Engineer: A loop tyrosine marks this site on our target, a C_GCAxxG_C_C family protein from Butyricicoccus.

The target sequence is: MLKERATEYYNNGYNCAETIIRAANDEYRLGLTEEAMKLCGGFGGGMGCGKACGALCGGISAISAKLIDTKAHETPELRADCTRLVAAFNRILGDTECKNLKAKYYSGSGCLETVLLGCEALESVME

The starting nanobody is: QVKLEESGGGSVQTGGSLRLTCAASGRTISDYVIGWFRQAPGKEREFVSGIIPGFDVTGYADSVKGRFTISRDNAKNTVDLQMNSLKPEDTAIYYCAAQEYDDQPLTARFFAYWGQGTQVTVSS

Predicted complex (target, then binder):
Amino acid sequence: MLKERATEYYNNGYNCAETIIRAANDEYRLGLTEEAMKLCGGFGGGMGCGKACGALCGGISAISAKLIDTKAHETPELRADCTRLVAAFNRILGDTECKNLKAKYYSGSGCLETVLLGCEALESVME
Amino acid sequence: QVKLEESGGGSVQTGGSLRLTCAASGRTISDYVIGWFRQAPGKEREFVSGIIPGFDVTGYADSVKGRFTISRDNAKNTVDLQMNSLKPEDTAIYYCAAQEYDDQPLTARFFAYWGQGTQVTVSS
Repeated sequence: MLKERATEYYNNGYNCAETIIRAANDEYRLGLTEEAMKLCGGFGGGMGCGKACGALCGGISAISAKLIDTKAHETPELRADCTRLVAAFNRILGDTECKNLKAKYYSGSGCLETVLLGCEALESVME
Repeated sequence: QVKLEESGGGSVQTGGSLRLTCAASGRTISDYVIGWFRQAPGKEREFVSGIIPGFDVTGYADSVKGRFTISRDNAKNTVDLQMNSLKPEDTAIYYCAAQEYDDQPLTARFFAYWGQGTQVTVSS
């Protein structure tokens, strides 16, 4: 299950973005290599500045990996599915900015609650 | 390397208060996520409270919410833990710890820098 996979990765020291892409890679069999998944590492901590949530960016990356064959603009469903993810993320979590989400969900488990709610949003799109 | 030193521990009666101070040297404390952990005899080290300096976000273990307050003083390069309404269950060695990343769990294994600990004893 996506949330269980994400919990394991997060608790092993992966950041929010790494956690989501790795859990999604396993759950949805995206075929991503270690080299490809490293690209998500920089999205942690809201891209280092509290902006776009790393869990959201990991989800966008998962949708890209699932749908894109060669070019993004030759992938008709890509923008619609990414828009759906952002909408679901806003509906479920109430914000997309790392700093605001930390104020709302940060706890003794770090950002795990944000990650798990992000998994819920991603599942709603990947179904 | 950042060096961390705890102070302010001691003995108090149930219902009393103590203020712990974590002083940093070698580096600026505001560059780190600072956590307070505690270890009672025969138990594992557990998270008590943490602060993310860049966002002024604080976190607390459920067992201390409403009783403990974490705060930062950048001018003194310290992080304090105000402990009110203390209970015998709060008796432990309290440790200050630091990690560089604000997107990792607040579990002890991810904290790289540790103070020596300060004893807090709460009597009936």

Analyst: Every structure, gain, loss and tie here is a computed estimate, not a measurement. Numbering runs sequentially along each chain, without an antibody scheme.

Engineer: The first step mutates the binder's CDR2, with no reliable starting pose to show contacts. Does D56N improve the fit?

Analyst: Yes, predicted binding improves, making this the baseline. N56 makes no consistent target contact, so contacts don't explain the gain.

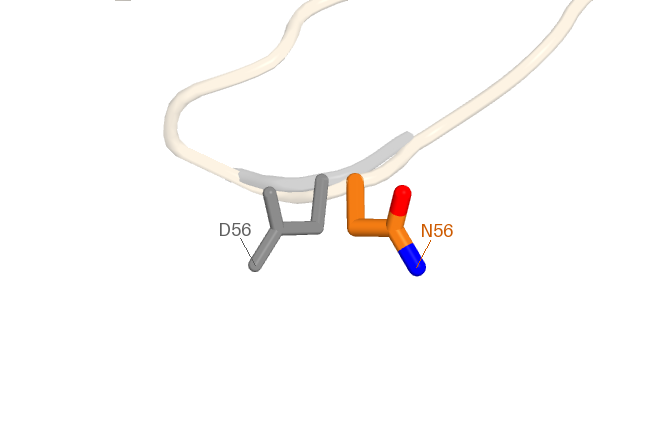
D56N, old side chain gray and new orange, with no target residues (blue elsewhere) close enough to draw. In every panel, a dashed line is a polar contact in that particular model; some don't hold up in repeat predictions, and the text doesn't count them.

Engineer: Binder V57 rests against target K102 and Y106, while Q104 in CDR3 grazes target Y10. With V57I/Q104G, does the binder hold on differently?

Analyst: Yes, it is predicted to hold better, and both mutations stay. I57 additionally reaches target A103, G104's backbone hydrogen-bonds to Y10, and binder D103 bonds to target N15. Binder F55 and P105 lose contact with target K102 and N11, respectively. Extra hydrophobic surface or glycine's flexibility could be responsible.

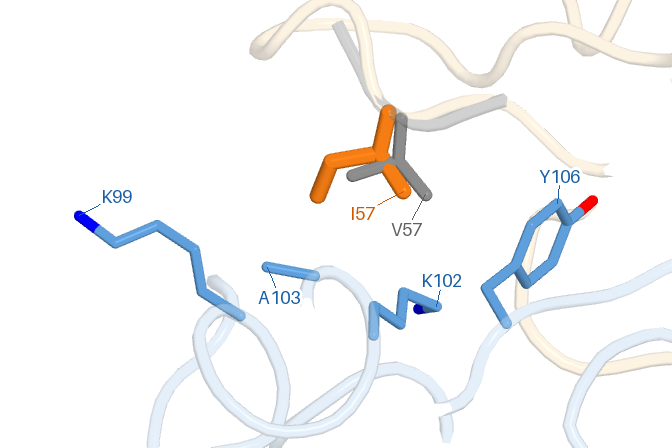
V57I beside target K99, K102, A103 and Y106.

Engineer: Binder D103 nestles against target N15, G44 and G45, hydrogen-bonding to N15 and G45's backbone. Does D103Y gain or lose affinity?

Analyst: It loses a great deal of predicted affinity, leaving no reliable pose. These loops probably suit a short hydrogen-bond acceptor better than a bulky ring.

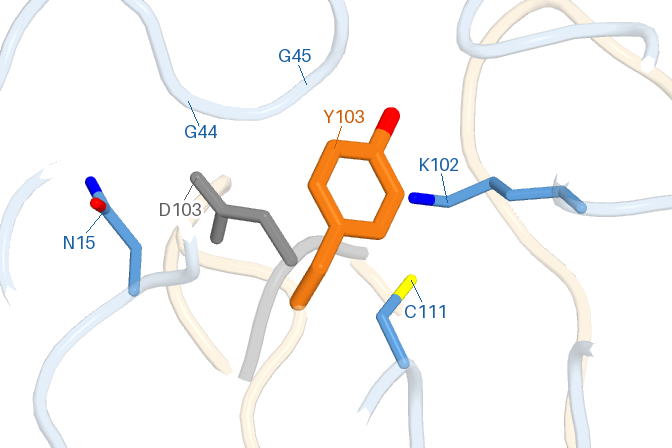
D103Y with target N15, G44, G45, K102 and C111.

Engineer: Binder I57 contacts target K102, A103 and Y106; binder L106, in CDR3, meets target Y106, G108 and G110. Does I57N/L106I weaken binding?

Analyst: Yes, computed binding weakens, and the pose becomes uncertain. Polar asparagine may spoil hydrophobic packing, or isoleucine's branching may fit poorly.

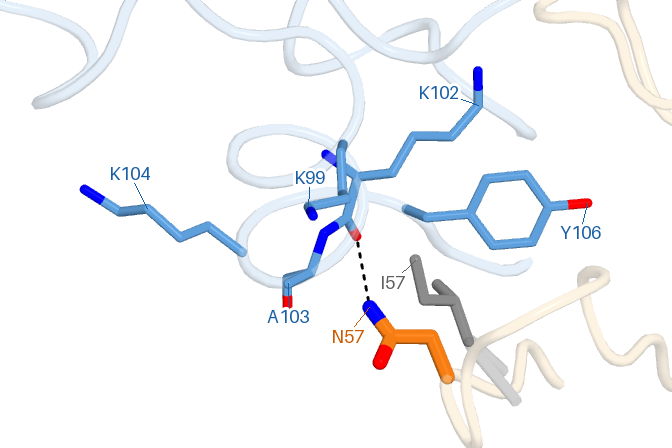
I57N among target K99, K102, A103, K104 and Y106.

Engineer: The baseline keeps I57 on that patch and G104 bonded to target Y10. Characterise the outcome of I57V/G104R.

Analyst: Impaired binding is predicted, without a dependable pose. Valine allows a pose in an earlier design, so I suspect the large, charged arginine, though neither mutation is isolated.

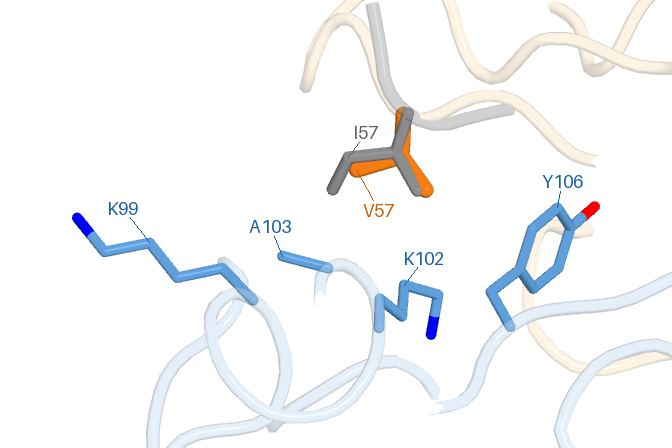
I57V near target K99, K102, A103 and Y106.

Engineer: Binder G59, in CDR2, just brushes target Y106, S107 and G108. Does G59F disrupt association?

Analyst: Yes, modelled association suffers. F59 packs against Y106, and binder D103 and F110 gain contacts with target Y10 and N11, respectively. But binder I57 leaves Y106, D103 loses its bond to target N15, and binder P105 leaves target G13. The ring seems to displace its neighbours.

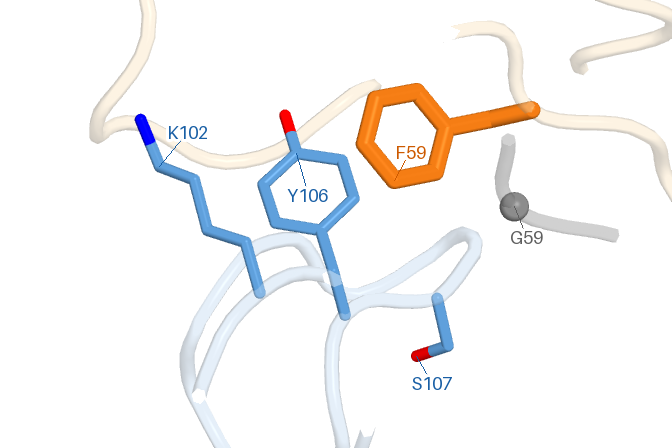
G59F alongside target K102, Y106 and S107.

Engineer: In CDR3, P105 lies against target Y10 and G13, while R109 hydrogen-bonds to target N12 and N11's backbone. Does P105G/R109S improve complementarity?

Analyst: No, predicted binding worsens. G105 only skims Y10, and S109 has no lasting contact. Losing proline's rigidity, arginine's reach or both may be the cost.

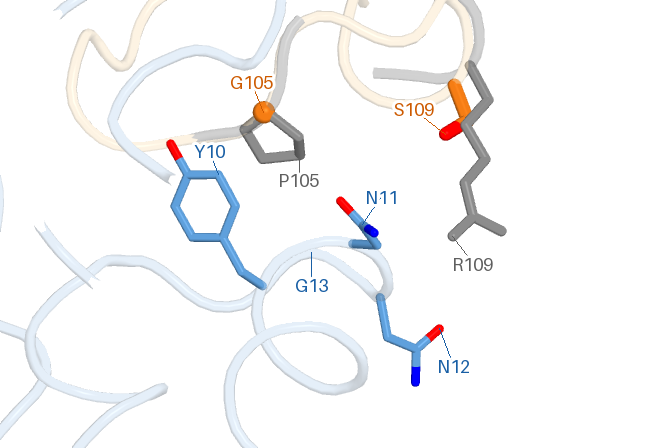
P105G/R109S with target Y10, N11, N12 and G13.

Engineer: Binder L106 sits on the target loop at Y106, G108 and G110. If we swap in L106W, does the hold change?

Analyst: Yes, it is expected to loosen. Tryptophan hydrogen-bonds to target Y106 and pairs backbones with G108, and its CDR3 neighbours gain contacts. However, binder I52 and D102 stop packing against target K102, and binder D103 loses its bond to target N15. Accommodating the ring apparently costs more than the new bonds repay.

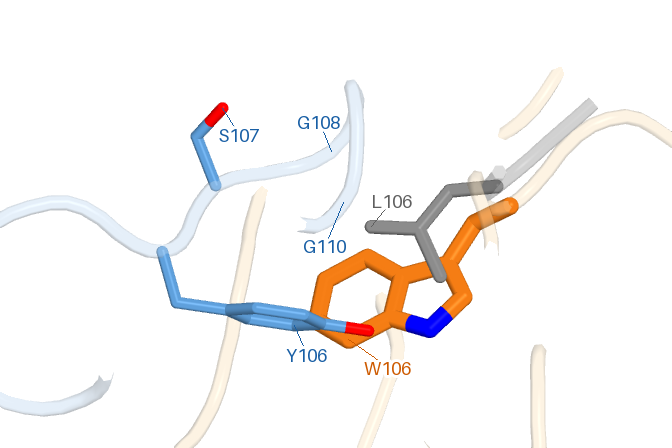
L106W beside target Y106, S107, G108 and G110.

Engineer: Binder P105 still rests on target Y10 and G13. Tell me whether P105Y gains or loses affinity.

Analyst: Predicted affinity falls sharply, and no trustworthy pose emerges. With the glycine variant, this suggests a preference for proline's compact, rigid ring.

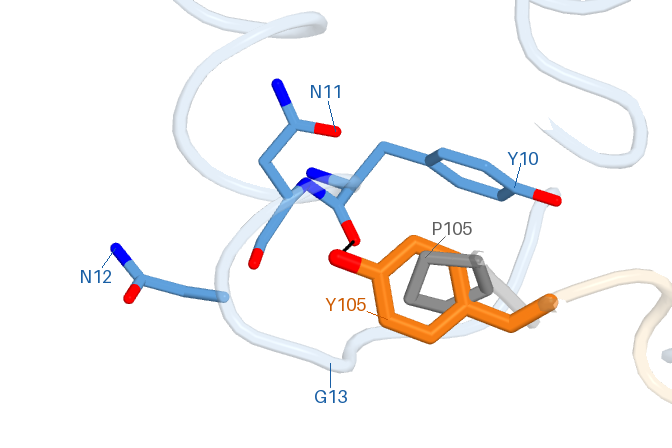
P105Y near target Y10, N11, N12 and G13.

Engineer: F55 in CDR2 leans on target K99, while T107 in CDR3 has no stable contact. Does F55Y/T107K weaken binding?

Analyst: No, it strengthens predicted binding, and both join the baseline. Y55 keeps the K99 contact, and K107 reaches target N11. Lysine's length or tyrosine's added polarity may help; this step cannot separate them.

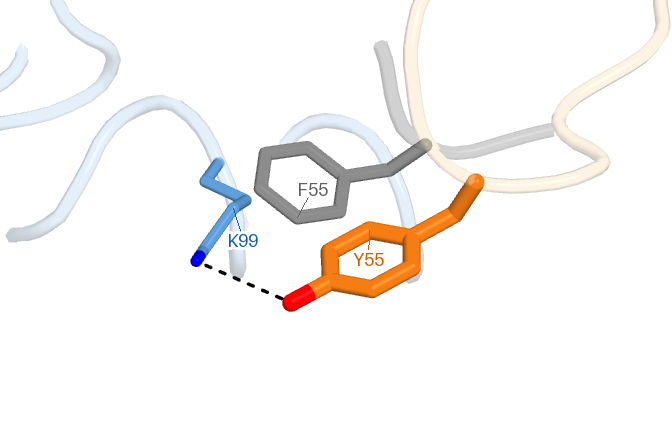
F55Y next to target K99.

Engineer: Binder D102, in CDR3, meets target K102 through packing, a backbone hydrogen bond and a salt bridge. How would you characterise D102S?

Analyst: Severely impaired binding in the prediction, with no credible pose. Neutral serine cannot pair with the lysine's charge, which likely explains it.

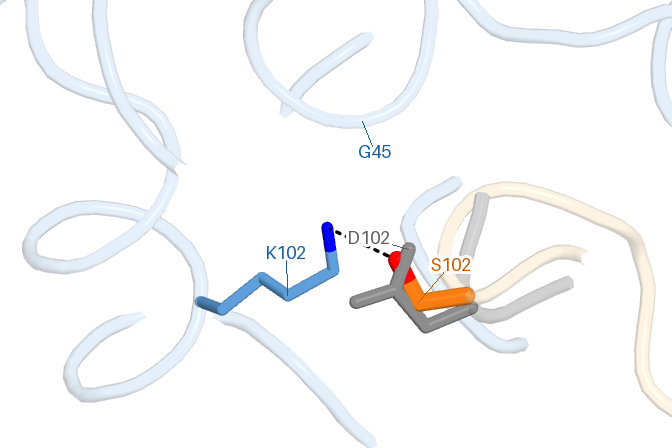
D102S with target G45 and K102.

Engineer: Binder T58, in CDR2, hardly reaches target Y106. Does T58A disrupt association?

Analyst: No, computed association improves, so the baseline takes A58. It touches Y106 just as lightly, leaving the gain unexplained by contacts.

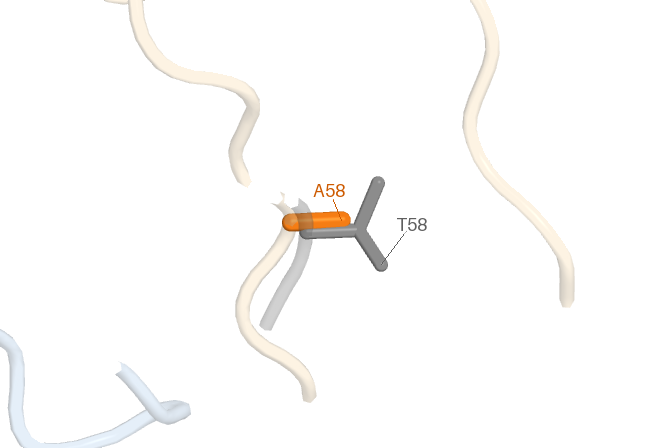
T58A, with no target residue near enough to draw.

Engineer: Binder Y55 now lies along target K99 and K102. Does Y55I improve the fit?

Analyst: No, predicted binding is about unchanged, and Y55 stays. I55 merely grazes K99, and binder Y60 loses a backbone hydrogen bond with target G108. Neither the ring nor that bond seems essential.

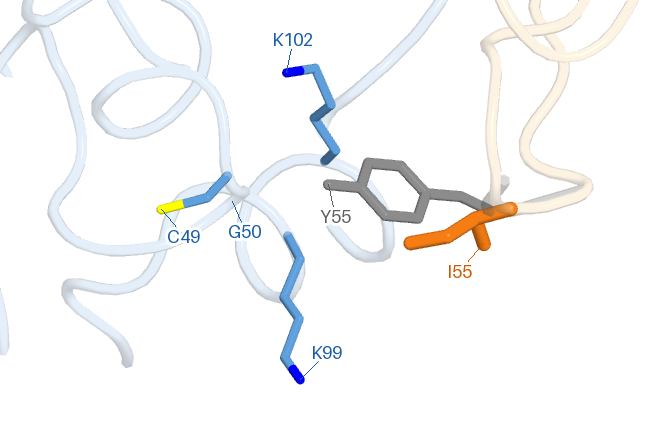
Y55I among target C49, G50, K99 and K102.

Engineer: Binder P53, in CDR2, makes no persistent target contact. Does P53V hold on any differently?

Analyst: Yes, it is predicted to hold far better and becomes the baseline. V53 also lacks stable contact, and binder Y60's backbone bond to target G108 disappears, so contacts offer no explanation. Removing proline may let the loop settle differently.

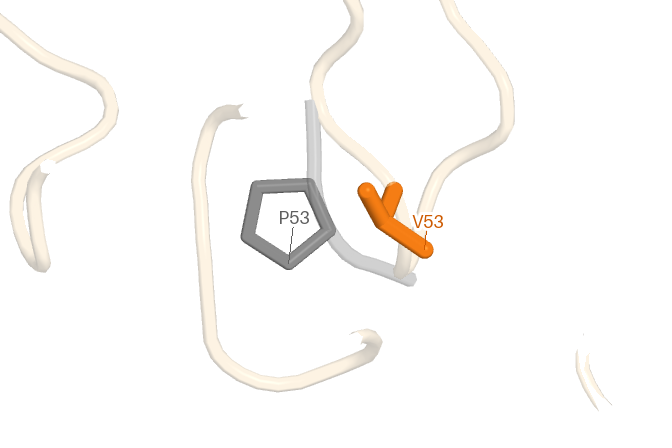
P53V, with no target residue within drawing distance.

Engineer: Binder Y55 contacts target K99 and K102, and binder R109 bonds to target N11's backbone. Does Y55W/R109H gain or lose affinity?

Analyst: It loses predicted affinity. W55 keeps both lysines and adds target G50, but H109 makes no regular contact. Histidine may be too short, although tryptophan could share the blame.

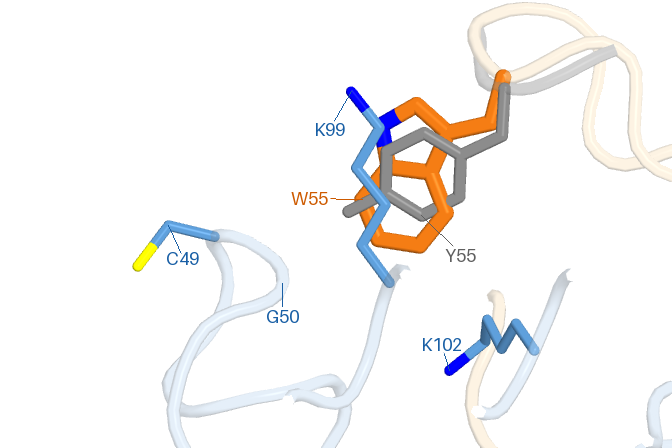
Y55W beside target C49, G50, K99 and K102.

Engineer: Which design comes out best overall?

Analyst: P53V/F55Y/D56N/V57I/T58A/Q104G/T107K, with a confidently modelled interface and far better predicted binding than the start.

Its sequence is: QVKLEESGGGSVQTGGSLRLTCAASGRTISDYVIGWFRQAPGKEREFVSGIIVGYNIAGYADSVKGRFTISRDNAKNTVDLQMNSLKPEDTAIYYCAAQEYDDGPLKARFFAYWGQGTQVTVSS

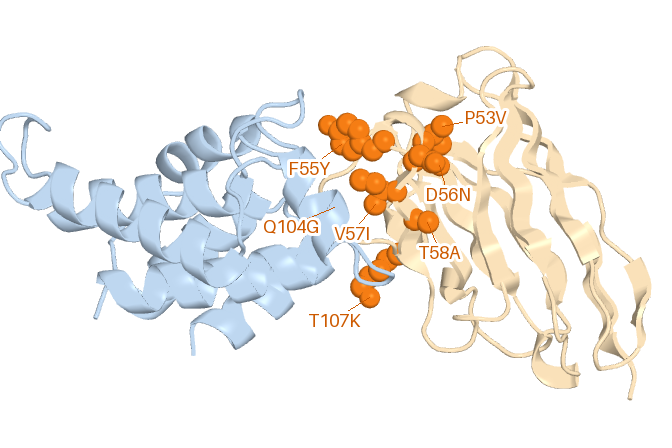
The final complex, target pale blue and binder pale orange, with side chains differing from the start as orange spheres.

Engineer: So what does this target want from a binder?

Analyst: The predictions favor a closely fitted CDR3: acidic D102 against target K102, small polar D103 at target N15, G44 and G45, and compact P105 on target Y10, N11 and G13. They prefer leucine to tryptophan at binder 106. Flexible G104 by target Y10 and the long K107 and R109 by target N11 also look suitable, though only paired mutations support them.

In CDR2, the favored design puts hydrophobic I52 and I57 against target K102 and Y106, while binder 55 tolerates tyrosine or isoleucine. Binder V53, N56 and A58 help predicted binding with little or no contact. The predictions argue against removing the charge at binder 102, shortening binder 109, or putting aromatic rings at binder 59, 103, 105 or 106, even where they add contacts.